# Mutating a minibinder against a DMP19 family protein

The starting design was a 78-residue minibinder, modelled against a DMP19 family protein from Pseudomonadota.

Target sequence: MDKNRYLLELSESDQIDFGKVDFQDQSEEQRVFSAVWALESHVNSGGFLQYFSSWDGDTANFAPDALRRIGANACAEIVERALRSVTQEQLPDNYDQRKALISSLIQIDPDKLEHSDADFFTYPDDLTNLLYEYVQKNQSAFSKS

Starting binder sequence: MEGRARHFRFELFLGRGQEGVIDTSDKSLEEALELVEDAMEEVREIAGTDDPLEKALFQKQLERLAAIREALLREIAQ

Structure prediction before any mutation:
Amino acid sequence: MDKNRYLLELSESDQIDFGKVDFQDQSEEQRVFSAVWALESHVNSGGFLQYFSSWDGDTANFAPDALRRIGANACAEIVERALRSVTQEQLPDNYDQRKALISSLIQIDPDKLEHSDADFFTYPDDLTNLLYEYVQKNQSAFSKS
Amino acid sequence: MEGRARHFRFELFLGRGQEGVIDTSDKSLEEALELVEDAMEEVREIAGTDDPLEKALFQKQLERLAAIREALLREIAQ
Repeated sequence: MDKNRYLLELSESDQIDFGKVDFQDQSEEQRVFSAVWALESHVNSGGFLQYFSSWDGDTANFAPDALRRIGANACAEIVERALRSVTQEQLPDNYDQRKALISSLIQIDPDKLEHSDADFFTYPDDLTNLLYEYVQKNQSAFSKS
Repeated sequence: MEGRARHFRFELFLGRGQEGVIDTSDKSLEEALELVEDAMEEVREIAGTDDPLEKALFQKQLERLAAIREALLREIAQ
């Protein structure tokens, strides 16, 4: 089975509650999946700029912990540095507040996130395999409801 | 990377919350290349914007798509 295909189907599944439940209401294991999936999907597409300003940016404060839980420690450190580079506090969970923060930051320093993007694009952890293994070890959290 | 394009997803910020999703998880290298080139056309077709965040985002998205395209072309050439 293609691991990417499996994870994509899981992320889009009407068969599991986490795709229909706000991030803060998901189970612990579902939040790990959601944060890692959102991080990889968005950073691959438009860097940390996209991730932090996206609808799924409410996963960002949890993403370092999620990455460590699947064993992706290098990526966890990269995300921590990216978060610290944009704020000394927690990134706002509210979409409009978060976009306003990022917008004002890039007007002052448009290249702020370039180093974090470059580090992530070395692909230091095999996120697909690590996330797949995590889901397999925790299948009860991802079964049909 | 084991000779396959990585999975990726695009969110197109058009001020309306619209999203674009590109999935190459079960595609051949040539099919993935076509999807990437189609996505590049879509991002380019978005009209210019005065919003600095949207401008920076679209520019980054095109850079990422171009990098992915080059990686796919290198793998196809092997």

The binder rested its first strand, second helix and nearby loops on a mostly helical surface. On the strand, Arg9 and Glu11 hydrogen-bonded to target His42, and Phe10 lay against target Ser45. Along the helix, Leu53 sat in a patch that included target Leu49 and Ile106, Leu57 and Gln61 met target Gln50, and Lys60 formed salt bridges with target Glu114 and Asp117. Binder Arg64 reached target Asn44, Ser45, Phe121 and Tyr123, while binder Asp26, in a loop, paired with target Arg5.

All structures and outcomes here were computed from models of the interface, not measured. Each trial mutated the running best, initially the starting binder.

## Trial 1: Arginine 4 to tyrosine

Mutating arginine 4 to tyrosine left computed binding about the same. This loop position had made no lasting contact, and the new ring leaned on target Tyr123. The added aromatic contact brought no evident benefit and was not kept.

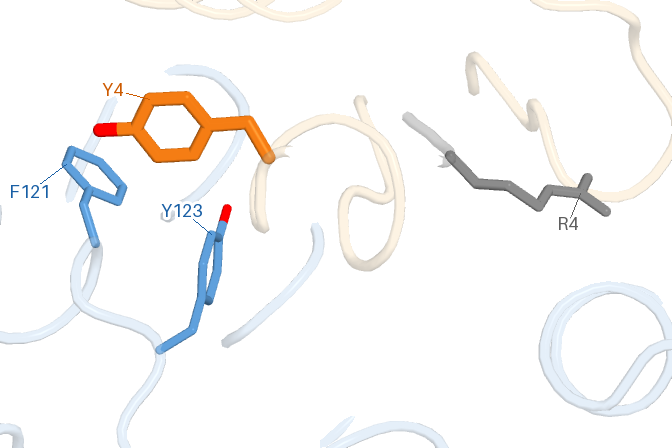
Arginine 4 to tyrosine near target Phe121 and Tyr123, with the old binder overlaid on the new pose (old side chain gray, new orange, target residues blue). In every panel, a dashed line is a polar contact in that particular model; a bond that most other predictions lack is treated as absent in the text.

## Trial 2: Phenylalanine 13 to proline

With phenylalanine 13 changed to proline, predicted affinity held steady. A glancing contact from this strand position to target Gln50 disappeared, while the binder shifted and its Arg9 gained a hydrogen bond to target Ser41. The ring seemed to contribute little, but the starting design remained the running best.

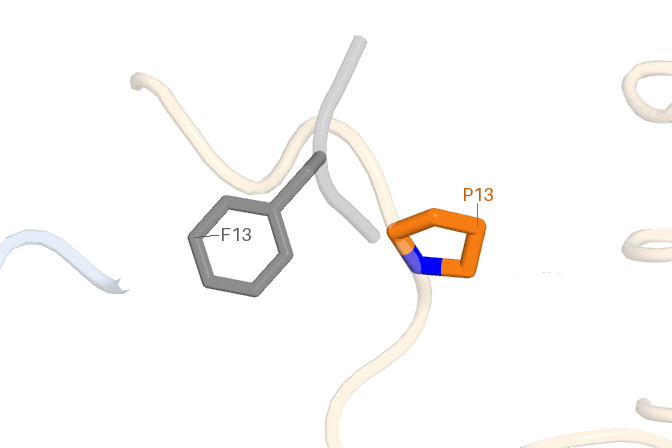
Phenylalanine 13 to proline, with the old binder overlaid on the new pose and no target residue near enough to draw.

## Trial 3: Histidine 7 to asparagine, glutamine 61 to histidine

Changing histidine 7 to asparagine and glutamine 61 to histidine weakened the modelled interaction. Loop position 7 had no stable partner either way. Binder His61 preserved the hydrogen bond to target Gln50 and added packing and a backbone hydrogen bond at target Ser45 as the pose moved. These gains did not explain the decline, and both mutations were dropped.

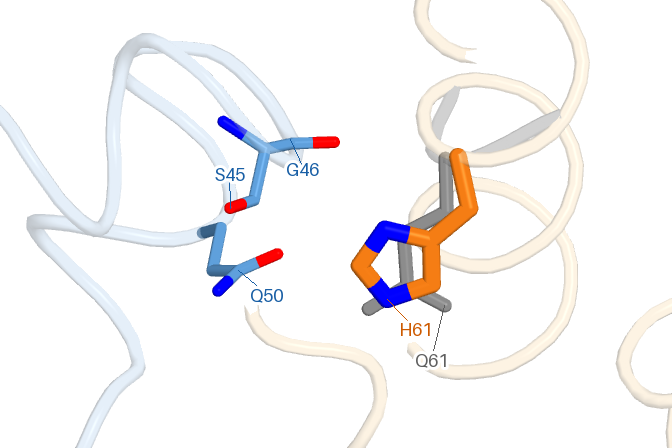
Glutamine 61 to histidine beside target Ser45, Gly46 and Gln50.

## Trial 4: Aspartate 23 to threonine, leucine 57 to tyrosine

The design with aspartate 23 changed to threonine and leucine 57 to tyrosine was predicted to bind far worse. Binder Asp23, on the second strand, had grazed target Leu8, and binder Leu57 had rested on target Gln50. The mutant could not be placed reliably and was discarded. A bulky tyrosine may have crowded the helix face, though neither mutation was tested alone.

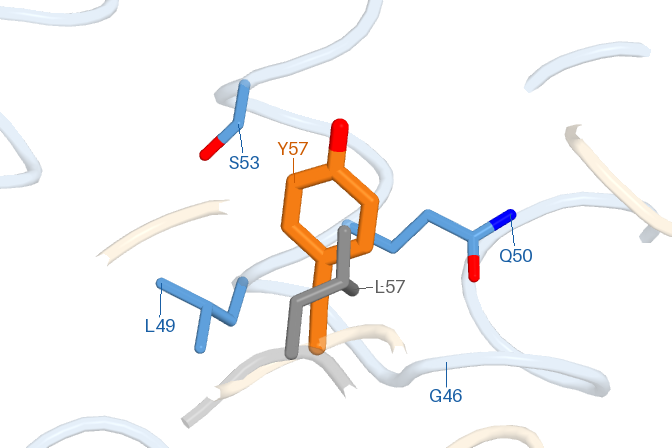
Leucine 57 to tyrosine with target Gly46, Leu49, Gln50 and Ser53.

## Trial 5: Leucine 53 to serine

Mutating leucine 53 to serine lowered predicted affinity. Leucine had nestled among target Leu49, Ser53, Lys99, Ser103 and Ile106, whereas serine, in a shifted pose, only brushed Lys99 and Ser103. A small polar side chain probably could not cover this partly nonpolar patch, and leucine stayed.

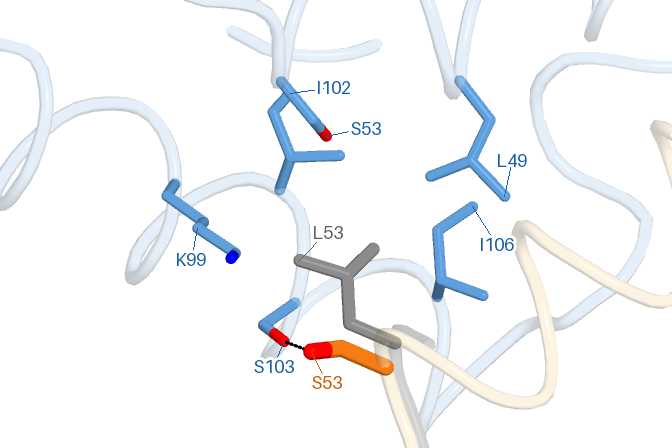
Leucine 53 to serine among target Leu49, Ser53, Lys99, Ile102, Ser103 and Ile106.

## Trial 6: Phenylalanine 10 to leucine, leucine 57 to isoleucine

When phenylalanine 10 went to leucine and leucine 57 to isoleucine, computed binding went up. Binder Leu10 still lay against target Ser45, while Ile57 touched target Leu49 as well as Gln50. In the adjusted pose, binder Leu53 reached target Ile102, and binder Arg64 lost its packing against target Ser45.

Isoleucine branches closer to the backbone than leucine, which may have suited the nonpolar surface, but the credit belonged to the pair. This design became the running best.

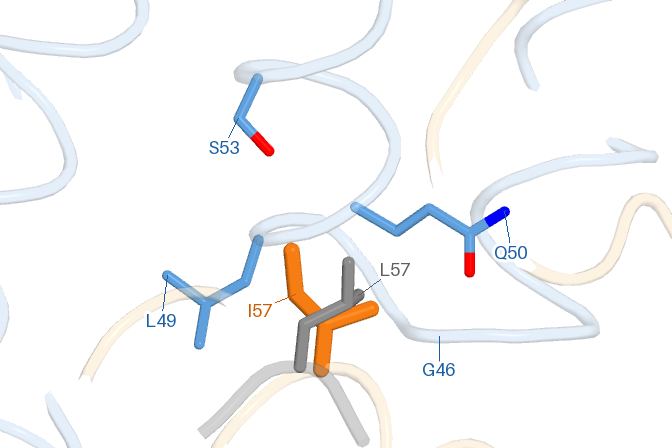
Leucine 57 to isoleucine beside target Gly46, Leu49, Gln50 and Ser53.

## Trial 7: Lysine 60 to arginine

Changing lysine 60 to arginine made little difference to the modelled interaction. Arginine retained the contact with target Gly46 and the salt bridge to Glu114, and it reached target Leu49 and the backbone of Pro110, but the bridge to target Asp117 was lost. Gains and losses plausibly cancelled, and the running best kept lysine.

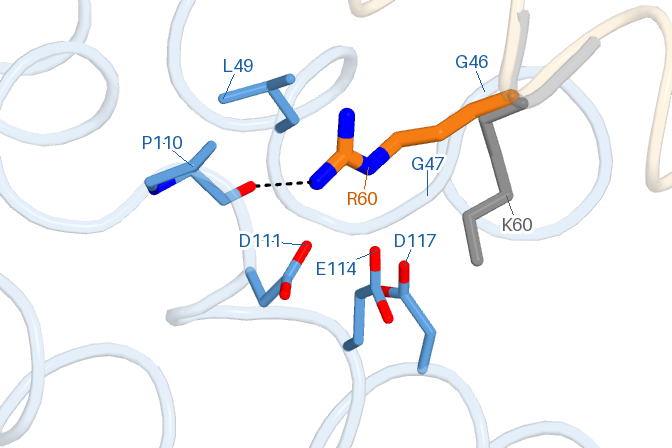
Lysine 60 to arginine near target Gly46, Leu49, Pro110, Glu114 and Asp117.

## Trial 8: Arginine 16 to glutamate

After arginine 16 was mutated to glutamate, the design was predicted to bind about as well as before. Neither side chain engaged the target from this loop, which probably explained why a charge reversal was tolerated despite a shift in pose. It was not carried forward.

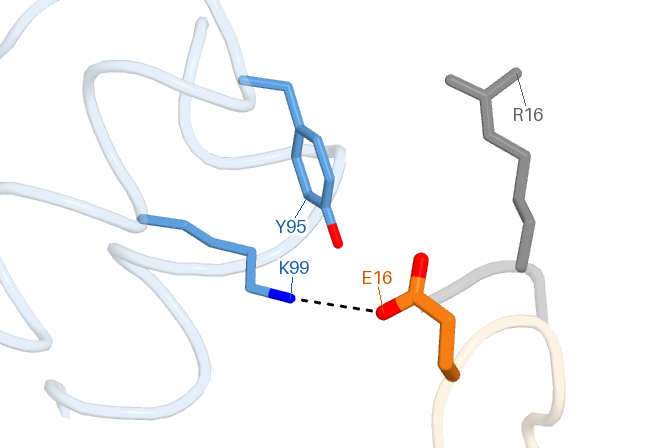
Arginine 16 to glutamate with target Tyr95 and Lys99, the old binder overlaid on the new pose.

## Trial 9: Phenylalanine 13 to tyrosine

Mutating phenylalanine 13 to tyrosine left predicted affinity essentially unchanged. Phenylalanine had no persistent contact in the running best, and tyrosine settled against target Gln50, but the binder moved and its Leu53 lost touch with target Lys99. Like proline, tyrosine suggested a permissive position and was not adopted.

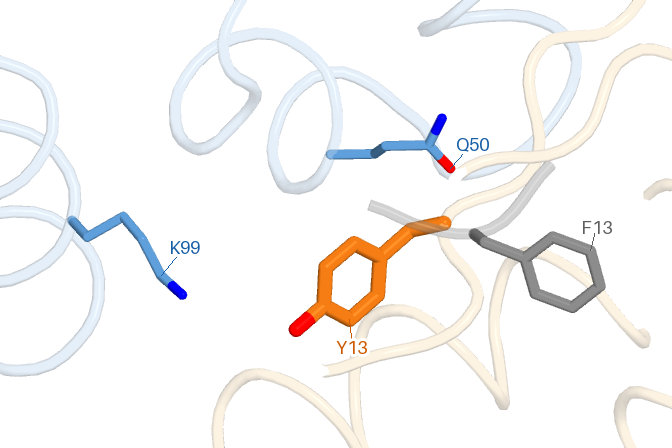
Phenylalanine 13 to tyrosine near target Gln50 and Lys99.

## Trial 10: Aspartate 26 to leucine, arginine 64 to lysine

With aspartate 26 changed to leucine and arginine 64 to lysine, computed binding dropped sharply. Binder Leu26 could not keep the salt bridge to target Arg5. Binder Lys64 merely rested on target Asn44, where arginine had hydrogen-bonded to that residue's backbone and to target Tyr123 while lying against Phe121. Lysine preserves the charge but lacks arginine's flat, hydrogen-bonding guanidinium group. Either loss could have mattered, and the pair was rejected.

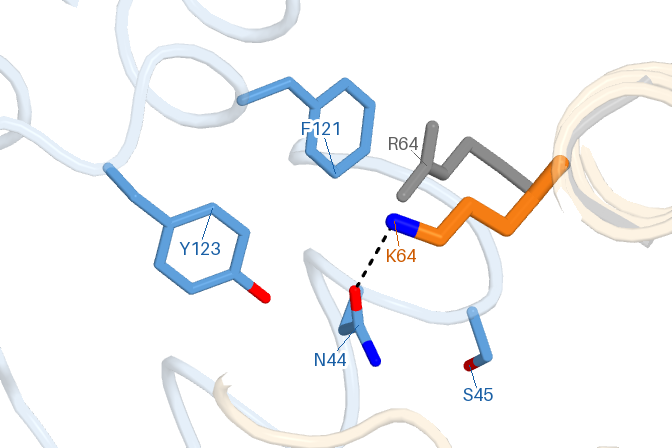
Arginine 64 to lysine among target Asn44, Ser45, Phe121 and Tyr123.

## Trial 11: Lysine 60 to arginine, glutamate 63 to arginine

Changing lysine 60 to arginine and glutamate 63 to arginine strengthened the modelled interaction. Binder Glu63 had lacked a regular partner, but Arg63 formed a salt bridge with target Glu114. Binder Arg60, a helical turn away, also paired with that glutamate and hydrogen-bonded to the target backbone at Pro110 and Lys112. The pose shifted, bringing binder Ala56 against target Ile106.

Because Arg60 alone had been neutral, Arg63 appeared to make the difference, possibly in concert with it. Replacing a negative charge with a positive one likely suited this acidic patch. Both mutations entered the running best.

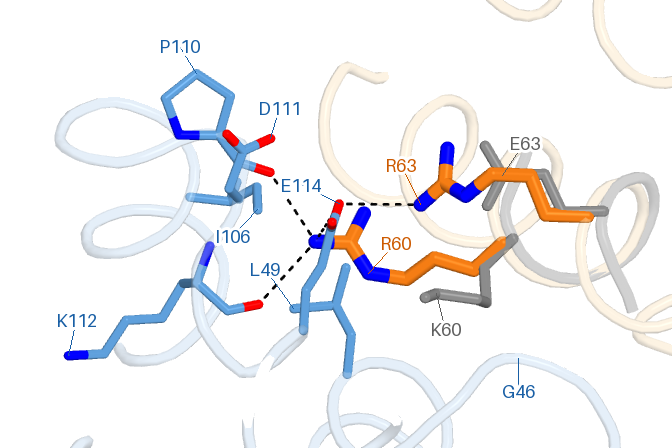
Lysine 60 to arginine and glutamate 63 to arginine near target Leu49, Pro110, Lys112 and Glu114.

## Trial 12: Phenylalanine 8 to histidine, arginine 60 to valine

When phenylalanine 8 went to histidine and arginine 60 to valine, predicted affinity fell. Loop position 8 lost only a faint contact with target Asn44. Binder Val60 still touched target Gly46 but gave up the salt bridge and backbone hydrogen bonds, and the binder's strand also shed contacts. Losing the long, charged side chain seemed the likelier cause. Neither mutation was retained.

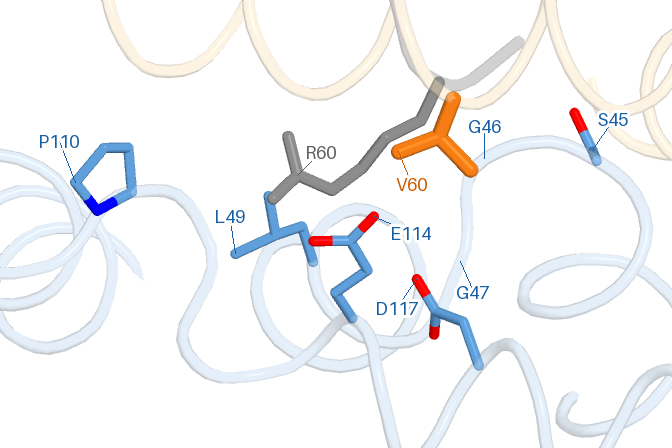
Arginine 60 to valine near target Gly46, Leu49, Pro110 and Glu114.

## Trial 13: Aspartate 26 to serine, arginine 64 to proline

Mutating aspartate 26 to serine and arginine 64 to proline made the modelled interaction much weaker. The salt bridge to target Arg5 vanished again, and binder Pro64 touched target Ser45 in place of Asn44 and Phe121. Proline cannot donate hydrogen bonds and may also have strained the helix. The two effects could not be separated, and the running best stood.

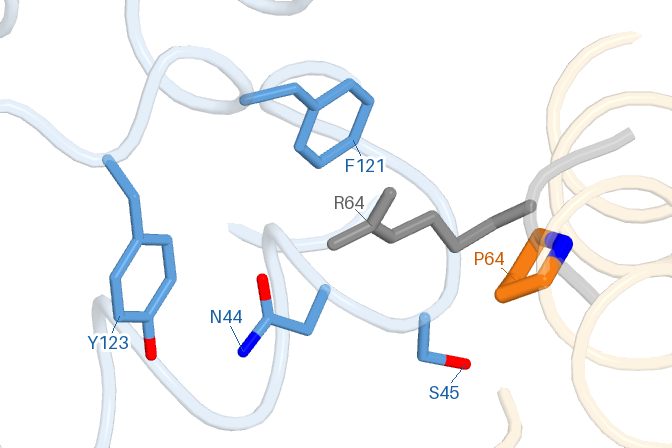
Arginine 64 to proline with target Asn44, Ser45, Phe121 and Tyr123.

## Trial 14: Histidine 7 to asparagine, phenylalanine 8 to valine

Changing histidine 7 to asparagine and phenylalanine 8 to valine kept computed binding level. Position 7 traded a marginal contact with target Asp2 for one with Asn4, and position 8 no longer skimmed target Asn44. Neither mutation was kept, although tolerance of binder Asn7 here hinted that His61 had been the liability in trial 3.

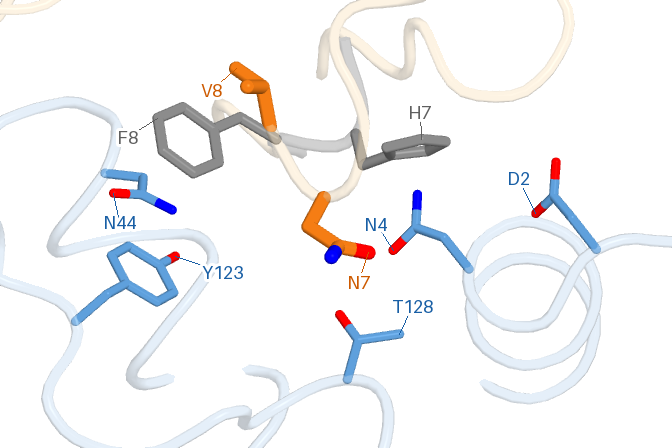
Histidine 7 to asparagine and phenylalanine 8 to valine near target Asp2, Asn4, Asn44, Tyr123 and Thr128.

## Trial 15: Phenylalanine 8 to tyrosine

With phenylalanine 8 mutated to tyrosine, the design was predicted to bind better. The light contact with target Asn44 disappeared and tyrosine found no consistent partner, so its own contacts did not explain the gain. Binder Gln61 acquired a hydrogen bond to target Ser45, suggesting a possible indirect effect. This design became the running best.

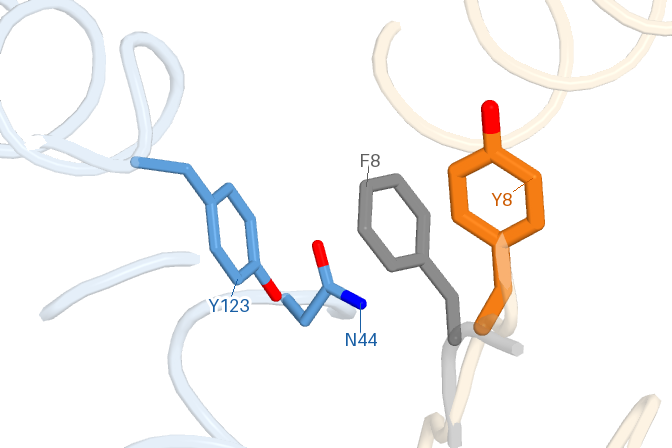
Phenylalanine 8 to tyrosine near target Asn44 and Tyr123.

## Trial 16: Leucine 10 to valine, arginine 64 to phenylalanine

After leucine 10 was changed to valine and arginine 64 to phenylalanine, predicted affinity fell steeply. The shorter Val10 touched target Ser45 but no longer Asn44. Binder Phe64 lay against target Ser45, Gly46 and Phe121 but could not hydrogen-bond to Asn44. Binder Arg9 and Glu11 also lost backbone hydrogen bonds, to target Asn44 and Ser41 respectively. Aromatic packing apparently could not replace this polar network, and the pair was set aside.

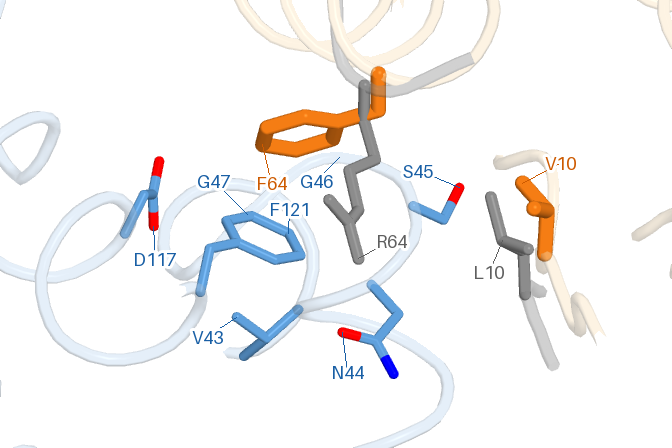
Arginine 64 to phenylalanine and leucine 10 to valine around target Asn44, Ser45, Gly46 and Phe121.

## The final design

The best design overall came from trial 15 and was predicted to bind far better than the start, with a confidently modelled interface. It carried phenylalanine 8 to tyrosine, phenylalanine 10 to leucine, leucine 57 to isoleucine, lysine 60 to arginine and glutamate 63 to arginine.

Final binder sequence: MEGRARHYRLELFLGRGQEGVIDTSDKSLEEALELVEDAMEEVREIAGTDDPLEKAIFQRQLRRLAAIREALLREIAQ

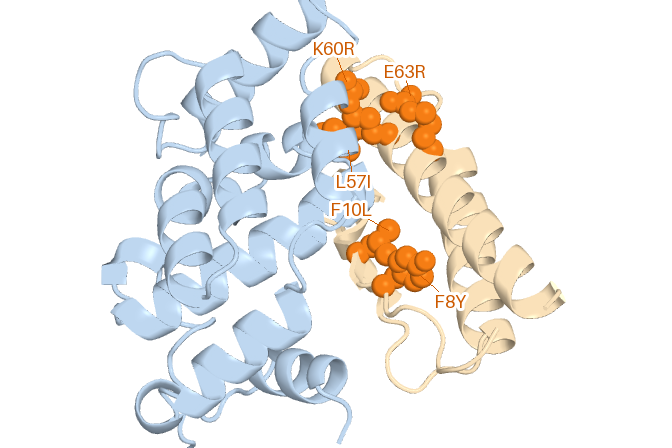
The final complex, with the target pale blue, the binder pale orange and side chains that differ from the start as orange spheres.

## What this target wants from a binder

The predictions favored a binder helix that ran from nonpolar to positively charged side chains. Leu53 and Ile57 covered the surface around target Leu49, Gln61 hydrogen-bonded to target Ser45 and Gln50, and Arg60 and Arg63 paired with target Glu114. Binder Arg64 spanned target Asn44 and Phe121. Every design that replaced it fared far worse in the models, though each carried a second mutation.

Beside the helix, the favored design held strand residues Arg9, Leu10 and Glu11 against the target stretch from Ser41 to Ser45, and kept the acidic Asp26 opposite target Arg5. Tyrosine was preferred at binder position 8 for unclear reasons, while positions 4, 7, 13 and 16 appeared tolerant.

The predictions argued against a small polar residue at binder position 53. On the less certain evidence of paired mutations, they also disfavored a bulky ring at 57, histidine at 61, a short uncharged residue at 60, and giving up Asp26 or Arg64.